The target here is a TonB family protein from Oxalobacteraceae, possibly just one domain of it; proteins of this family typically help pass inner-membrane energy to transporters in the outer membrane. The binder is a nanobody. Numbering simply counts along each chain as shown, not by an antibody scheme.

Target: MFRHSSARKAALGFALACAMAGCAPLSGAQHDAGGVTQKALLDFNSCAKPMYPESDLRERHQGTVALDFKVGQDGKVTASKVQHSSGFAGLDEAARVALEKCSFKPALKDGQPVEAWTVVQYVWTLG
Starting design: QVQLQESGGGLVMTGGSLRLSCAVSGRTFSLSNMAWFRQAPGKEREFVSGMNLFDGSTYSADSVKDRFTISRDKTKNTVYLQMNSLKPEDTAVYYCAAGTRLSSVPSKDAKDLDYWGQGTQVTVSS

Here is the predicted structure of the unmutated complex.
């Protein structure tokens, strides 16, 4: 009885408050996280490679750090943090500081730049 | 998602030169390094030369560092291997490879490269 209202035939249009044809569909569309989402991508020509900290190099420290970067609509980093440590704070900080200076292609939602977090891993190795 | 296509292989006399090309297509923005490897019959695939796309630095195996030069044309998404002073020992199938791994020193290990071309034969005759 209840679910038999003609609003069901309103066919997904815009009309959130509109009981017109089409509004309800938008409930399905947004569920899918909508349009194509492309995550932010680092531009390798925009910054310098992280330098090995002298003390970590001397101690031959190695490891992989995962970094979270908040990338604005203009491709600039607005916040950064260590998501998963390499095991050495010096290595983590060196990678974070160097890579946060890089530009990124911003994340896209339905073809439009949006601010979003992205993860970048950096491998500290001596070869 | 990334495709690599080698070209430029062939037969060349000892002492000659050849330039290999690797056309890169697809989602190339995700790549952090490019490399050339080669494999002679009955041997393991070995590193030849590579480029860190982060800073443009290049690295070559000792056996070729004075004879082979890796370079790229960013506008064509193409990487080259200029091979000079070729020797019979350089006979192999040459592969272009690309990786997404960000690192302080690019790996010369084939298992760390994510994308591979189908290879191009280089034959150096006496």
């Amino acid at each position: 009885m209840f679910r038999h209202s003609s609003a069901r035939k309103a066919a997904l249009g815009f009309a959130l408050a509109c009981a017109m044809a089409g509004c309800a569909p938008l409930s399905g569309a947004q569920h899918d996280a909508g349009g194509v989402t492309q995550k932010a991508l680092l531009d390798f020509n925009s910054c310098a490679k992280p330098m090995y900290p002298e003390s970590d190099l001397r101690e031959r420290h190695q490891g992989t750090v995962a970094l979270d970067f908040k990338v604005g609509q203009d491709g600039k980093v607005t916040a950064s943090k260590v998501q998963h440590s390499s095991g050495f704070a010096g290595l983590d900080e060196a990678a974070r500081v160097a890579l946060e200076k890089c530009s990124f292609k911003p994340a896209l939602k339905d073809g439009q730049p949006v601010e979003a977090w992205t993860v970048v891993q950096y491998v500290w190795t001596l070869g | 998602q990334v495709q690599l296509q080698e070209s430029g292989g062939g037969l060349v006399m000892t002492g000659g030169s050849l330039r290999l090309s690797c056309a890169v297509s697809g989602r190339t923005f995700s790549l952090s390094n490019m490399a050339w490897f080669r494999q002679a019959p009955g041997k393991e695939r070995e590193f030849v030369s590579g480029m860190n796309l982060f800073d443009g630095s290049t690295y070559s195996a000792d056996s070729v560092k004075d004879r082979f030069t890796i370079s790229r044309d960013k506008t064509k998404n193409t990487v080259y291997l200029q091979m000079n002073s070729l020797k019979p020992e350089d006979t192999a199938v040459y592969y272009c490879a690309a990786g997404t791994r960000l690192s302080s020193v690019p790996s010369k290990d084939a298992k760390d490269l994510d994308y591979w071309g189908q290879g191009t034969q280089v034959t150096v005759s006496s």

The starting design sits across the target's last strand (V120 to W124), the tail just after it (T125 to G127) and the loop region around L41 to P50. From CDR3, binder residues L102, S103 and S104 run along the strand with backbone hydrogen bonds to Y122 and V123. From CDR2, F54 fills a patch made by the target's F44, C47, A48, K49, P50 and L99, while D55 makes a salt bridge with K49. From CDR1, F29 covers L41, L42, D43 and K105. All of this, structures and outcomes alike, is computed rather than measured, so experiments might tell a different story. Each mutant below is compared with the working design, meaning the best one so far.

The first mutant is L31I, in CDR1. L31 only grazes the target's F44. Predicted binding affinity following L31I turns out higher, so I31 joins the working design. The new side chain still just grazes F44, so the listed contacts don't explain the gain. Leucine and isoleucine are the same size and equally greasy, differing only in where they branch.

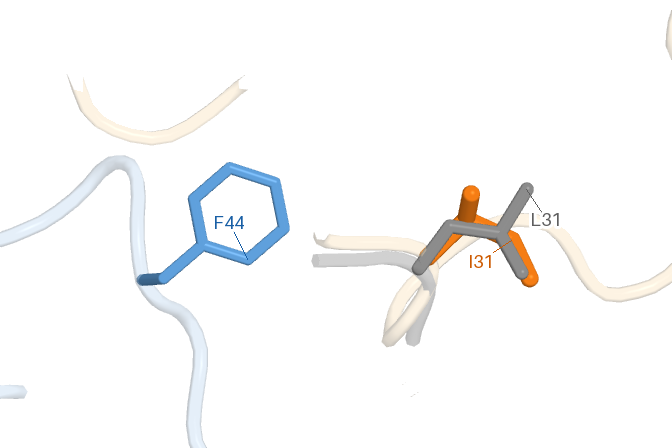
Close-up of L31I, with the old binder (gray side chain) laid onto the new pose (orange side chain) and the target's F44 in blue. Only one of the repeated predictions is pictured each time, with dashes for its possible hydrogen bonds; the text counts only contacts that most of the models share.

Next door is S30A. S30 brushes the target's L41 and does little else. Note: S30A is expected to leave the complex with the target about unchanged, and the working design keeps S30. A30 brushes F44 instead of L41. Swapping a small polar side chain for a small nonpolar one probably matters little where contact is this light.

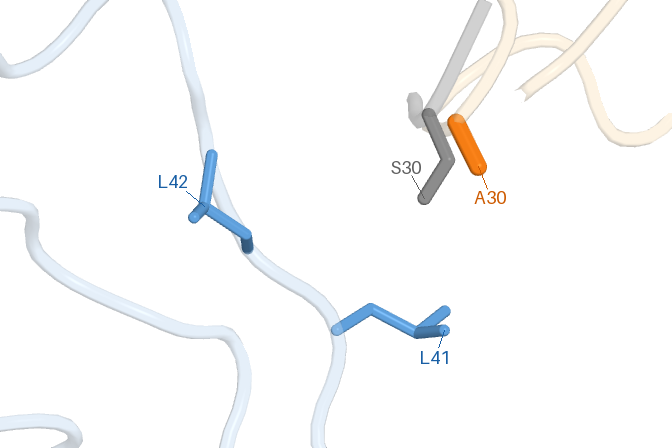
Close-up of S30A, with the target's L41 and L42 drawn.

S104V moves to the middle of CDR3. S104 is busy: its backbone hydrogen-bonds with K49, Y122 and V123 of the target, its side chain hydrogen-bonds to the backbone of T125, and it rests against Y52 and W124. The predicted binding call for S104V against the target is a loss, and a large one, so S104 stays. The model finds no reliable placement for this variant, so there are no new contacts to read. One likely factor is that valine has no hydroxyl and can't replace the side-chain hydrogen bond to T125.

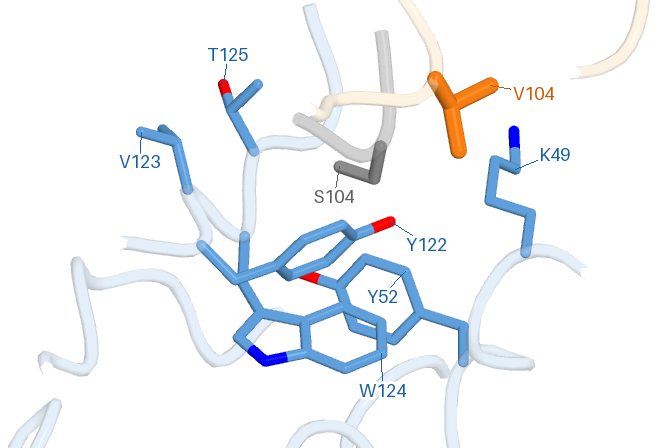
Close-up of S104V, with the variant laid onto the earlier design's pose and the target's K49, Y52, Y122, V123, W124 and T125 drawn.

F29I goes back to CDR1, where F29 lies over the target's L41, L42, D43 and K105. The F29I variant is predicted to be no gain, no loss, or close to it, and F29 stays in the working design. I29 still meets L41 and D43 but gives up L42 and K105, and binder residue S103 loses its contact with V123. Isoleucine is smaller but still hydrophobic, which may be enough at this spot.

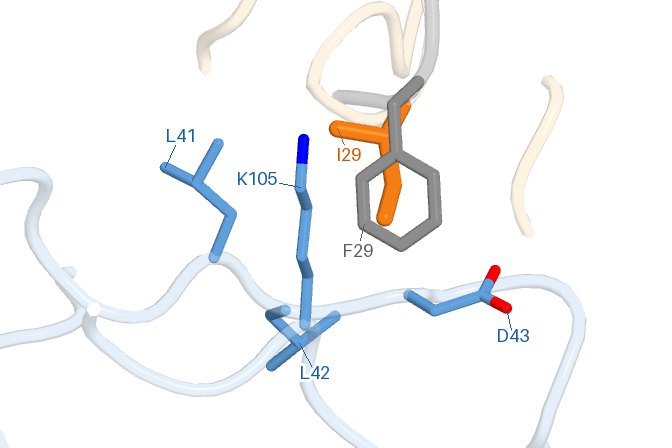
Close-up of F29I, with the target's L41, L42, D43 and K105 drawn.

L102V is a trim by one carbon. L102 nestles against the target's L42, F44 and Y122, and its backbone pairs with V123. Modelled in complex with the target, the L102V variant is seemingly a much weaker binder, so L102 stays. V102 keeps F44, Y122 and the backbone pairing but loses L42, and S104 next to it loses Y52. Since the backbone bond survives, the shorter side chain is the likelier culprit: it fills less of this greasy area.

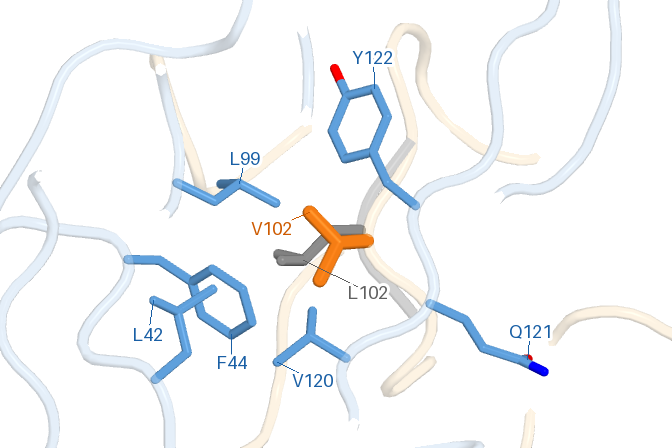
Close-up of L102V, with the target's L42, F44, L99, V120, Q121 and Y122 drawn.

S57T is a small change in CDR2, where S57 lightly touches the target's K49. The affinity flag for S57T is predicted down, so S57 stays. T57 has no lasting contact with the target. Further off, V105 picks up G127, but S103 loses V123 and the backbone of S104 loses its hydrogen bond to K49. Threonine keeps the hydroxyl, so the added bulk may be what disturbs the fit.

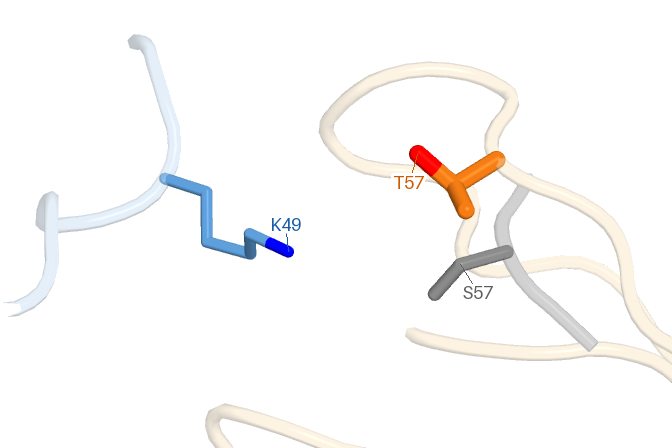
Close-up of S57T, with the target's K49 drawn.

F54I changes the CDR2 residue that covers F44, C47, A48, K49, P50 and L99 of the target. Predicted binding affinity following F54I turns out much lower, and F54 stays. I54 reaches only C47 and K49. Elsewhere, S103 trades its packing against V123 for a side-chain hydrogen bond to that residue's backbone, and V105 gains G127. Isoleucine is hydrophobic too, so greasiness alone doesn't seem to be enough; it lacks the broad, flat ring.

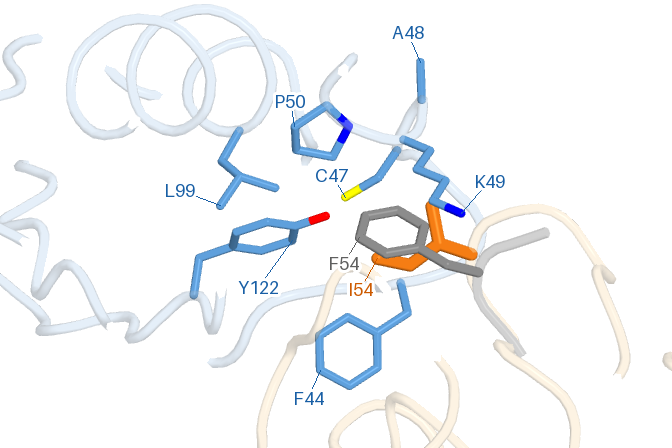
Close-up of F54I, with the target's F44, C47, A48, K49, P50, L99 and Y122 drawn.

F54N puts a small polar side chain at the same position, starting from the same set of six contacts. Note: F54N is expected to weaken the complex with the target, again by a lot, and F54 stays. Of the six, N54 holds on to F44 alone, and the S104 backbone loses its hydrogen bond to K49. Asparagine is both small and polar, which probably leaves a mostly hydrophobic patch poorly covered.

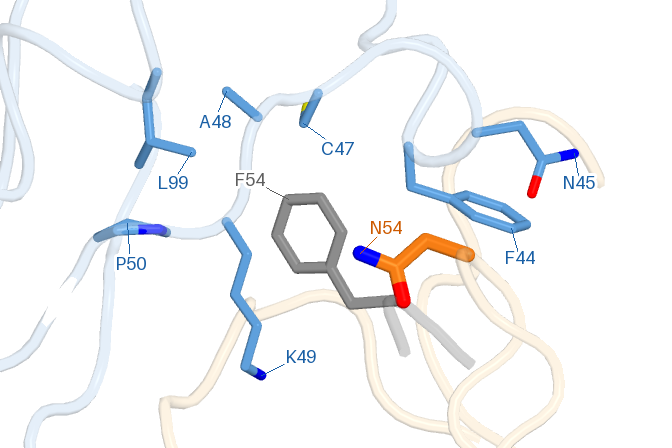
Close-up of F54N, with the target's F44, N45, C47, A48, K49, P50 and L99 drawn.

F54W swaps one aromatic for a larger one, over the same six target residues. The predicted binding call for F54W against the target is a gain, so W54 joins I31 in the working design. W54 still covers F44, A48, K49, P50 and L99, adds Y122, and makes side-chain hydrogen bonds to the backbone of F44 and C47. Tryptophan offers more aromatic surface plus a polar NH, which plausibly suits a greasy patch with exposed backbone around it.

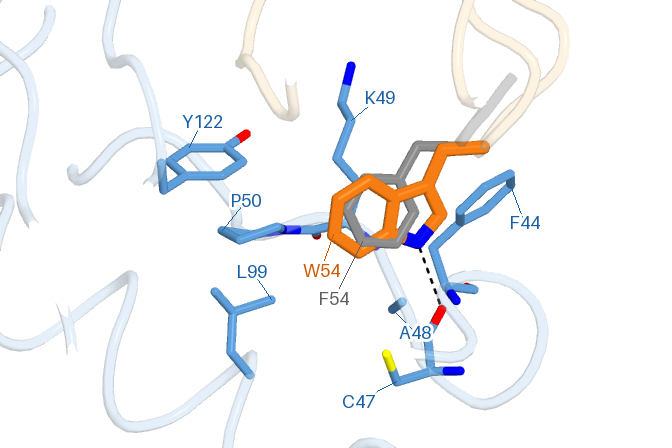
Close-up of F54W, with the target's F44, C47, A48, K49, P50, L99 and Y122 drawn.

V105G removes a whole side chain in CDR3. In the working design, V105 leans on the target's T125. The V105G variant is a keeper, predicted to bind the target better, and G105 is carried forward with I31 and W54. G105 merely skims T125. L102 gains F44, while L53 loses F44 and W54 loses Y122. That tally doesn't explain the improvement; at most, it suggests the valine wasn't contributing much.

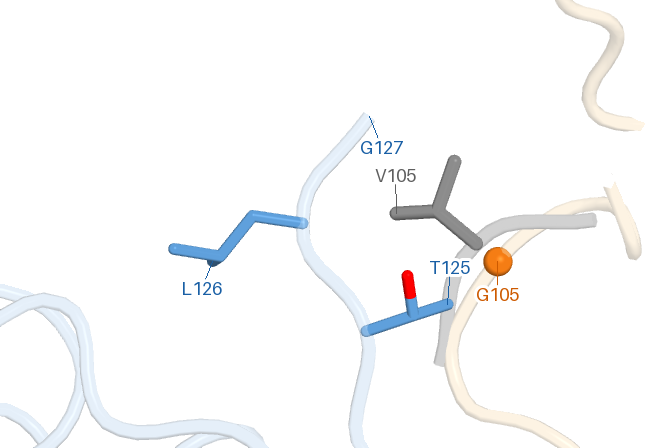
Close-up of V105G, with the target's T125, L126 and G127 drawn.

S32E brings a negative charge into CDR1, where S32 sits against the target's F44. Modelled in complex with the target, the S32E variant is seemingly a weaker binder, so S32 stays. E32 still contacts F44, but R101 loses its packing on V123. A charged side chain against a phenylalanine is likely a poor match, even with the contact kept.

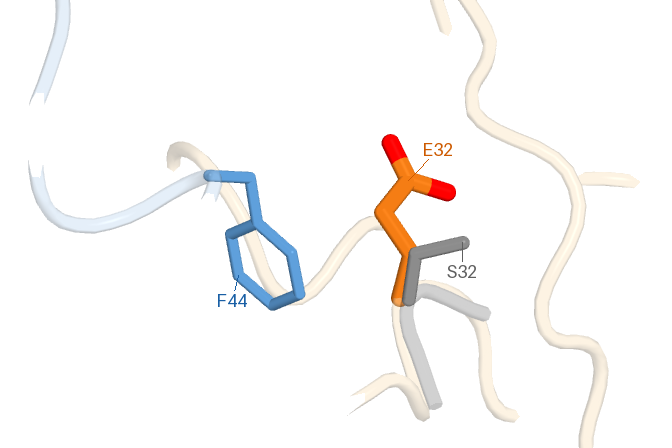
Close-up of S32E, with the target's F44 drawn.

Y59R is in CDR2, where Y59 rests on the target's G127. The affinity flag for Y59R is predicted flat, more or less, so Y59 stays. R59 keeps G127 and adds a side-chain hydrogen bond to the backbone of L126. Perhaps that new bond only pays for the lost aromatic ring.

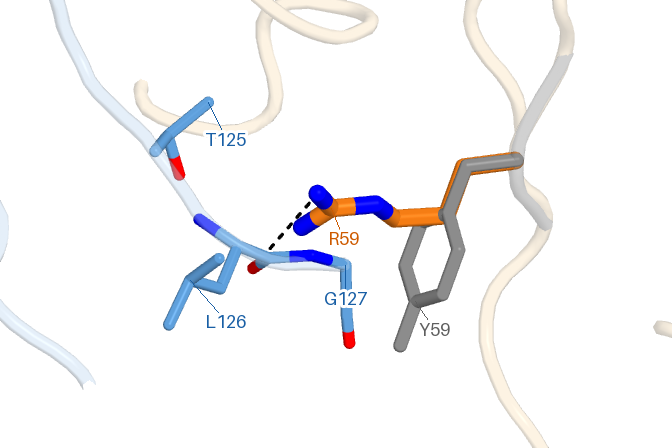
Close-up of Y59R, with the old binder laid onto the new pose and the target's T125, L126 and G127 drawn.

S104T returns to position 104. In the current working design, S104 has the same hydrogen bonds as before and packs against Y52, Y122 and W124. Predicted binding affinity following S104T turns out about unchanged, and S104 stays. T104 keeps every one of those hydrogen bonds and adds a side-chain one to the backbone of V123, but it packs only on Y52. Threonine and valine are close in size, so set beside S104V this points to the hydroxyl as the feature that matters.

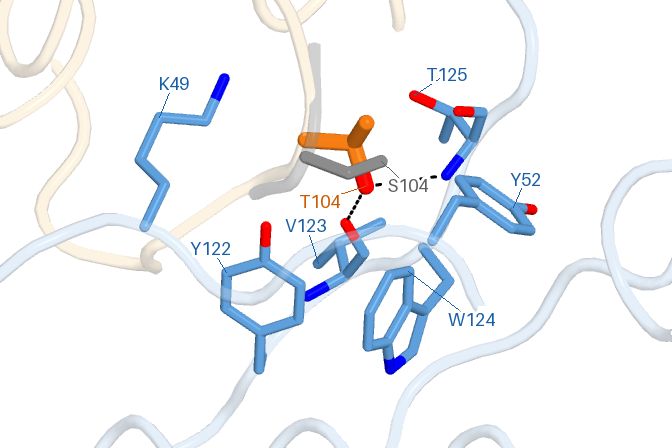
Close-up of S104T, with the target's K49, Y52, Y122, V123, W124 and T125 drawn.

L53N is next to W54, and L53 just skims the target's F44. Note: L53N is expected to weaken the complex with the target, so L53 stays. N53 actually rests more firmly on F44, while F29 loses L41. More contact isn't automatically better: a polar amide is probably a poor partner for a phenylalanine ring.

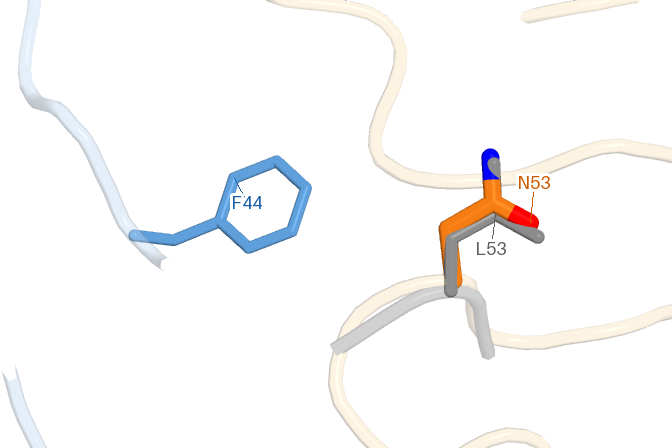
Close-up of L53N, with the target's F44 drawn.

Y115F takes a hydroxyl off the far end of CDR3, where Y115 has no lasting contact with the target. The predicted binding call for Y115F against the target is no real change, and Y115 stays. F115 doesn't settle against the target either, which fits a hydroxyl that plays no part in the interface.

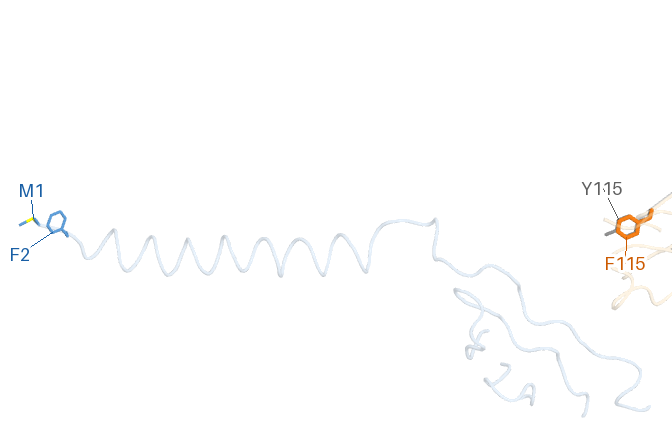
Close-up of Y115F, with the target's M1 and F2 drawn.

That leaves the working design with L31I/F54W/V105G as the overall best, predicted to bind far better than the start.

Final design: QVQLQESGGGLVMTGGSLRLSCAVSGRTFSISNMAWFRQAPGKEREFVSGMNLWDGSTYSADSVKDRFTISRDKTKNTVYLQMNSLKPEDTAVYYCAAGTRLSSGPSKDAKDLDYWGQGTQVTVSS

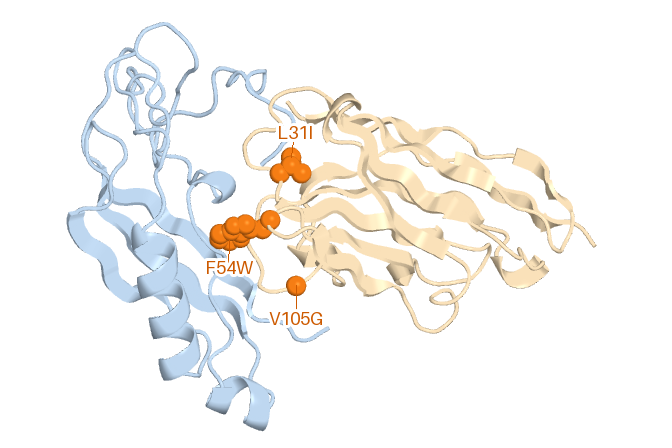
The whole final complex, target in pale blue and binder in pale orange, with the side chains that differ from the start as orange spheres.

So what does this target seem to want from a binder? The predictions favor a large aromatic at position 54, over the patch from F44 to P50 plus L99: tryptophan comes out ahead of phenylalanine, and isoleucine and asparagine both fall far behind. They favor a full-length leucine at 102, against L42, F44 and Y122; valine is the only alternative tried. At 104 they favor a small side chain with a hydroxyl, serine or threonine, alongside the backbone pairing with the target's last strand.

Around F44, keep the lighter contacts free of charge and extra polarity: glutamate at 32 and asparagine at 53 both look worse. Don't add bulk at 57. Isoleucine at 31 and glycine at 105 are worth keeping, though the contacts don't say why, and the glycine was only tried with W54 already in place. Positions 29, 30, 59 and 115 tolerate the one change each was given, so they look like poor places to hunt for big gains.

D55 (salt bridge to K49), R101 (side-chain hydrogen bonds to T64 and Q121), S103 (backbone hydrogen bond to Y122) and K108 (side-chain hydrogen bond to the backbone of L126) also hold the final model together. None of them was varied, so their importance is inferred from contacts alone. I'd leave them in place until something tests them.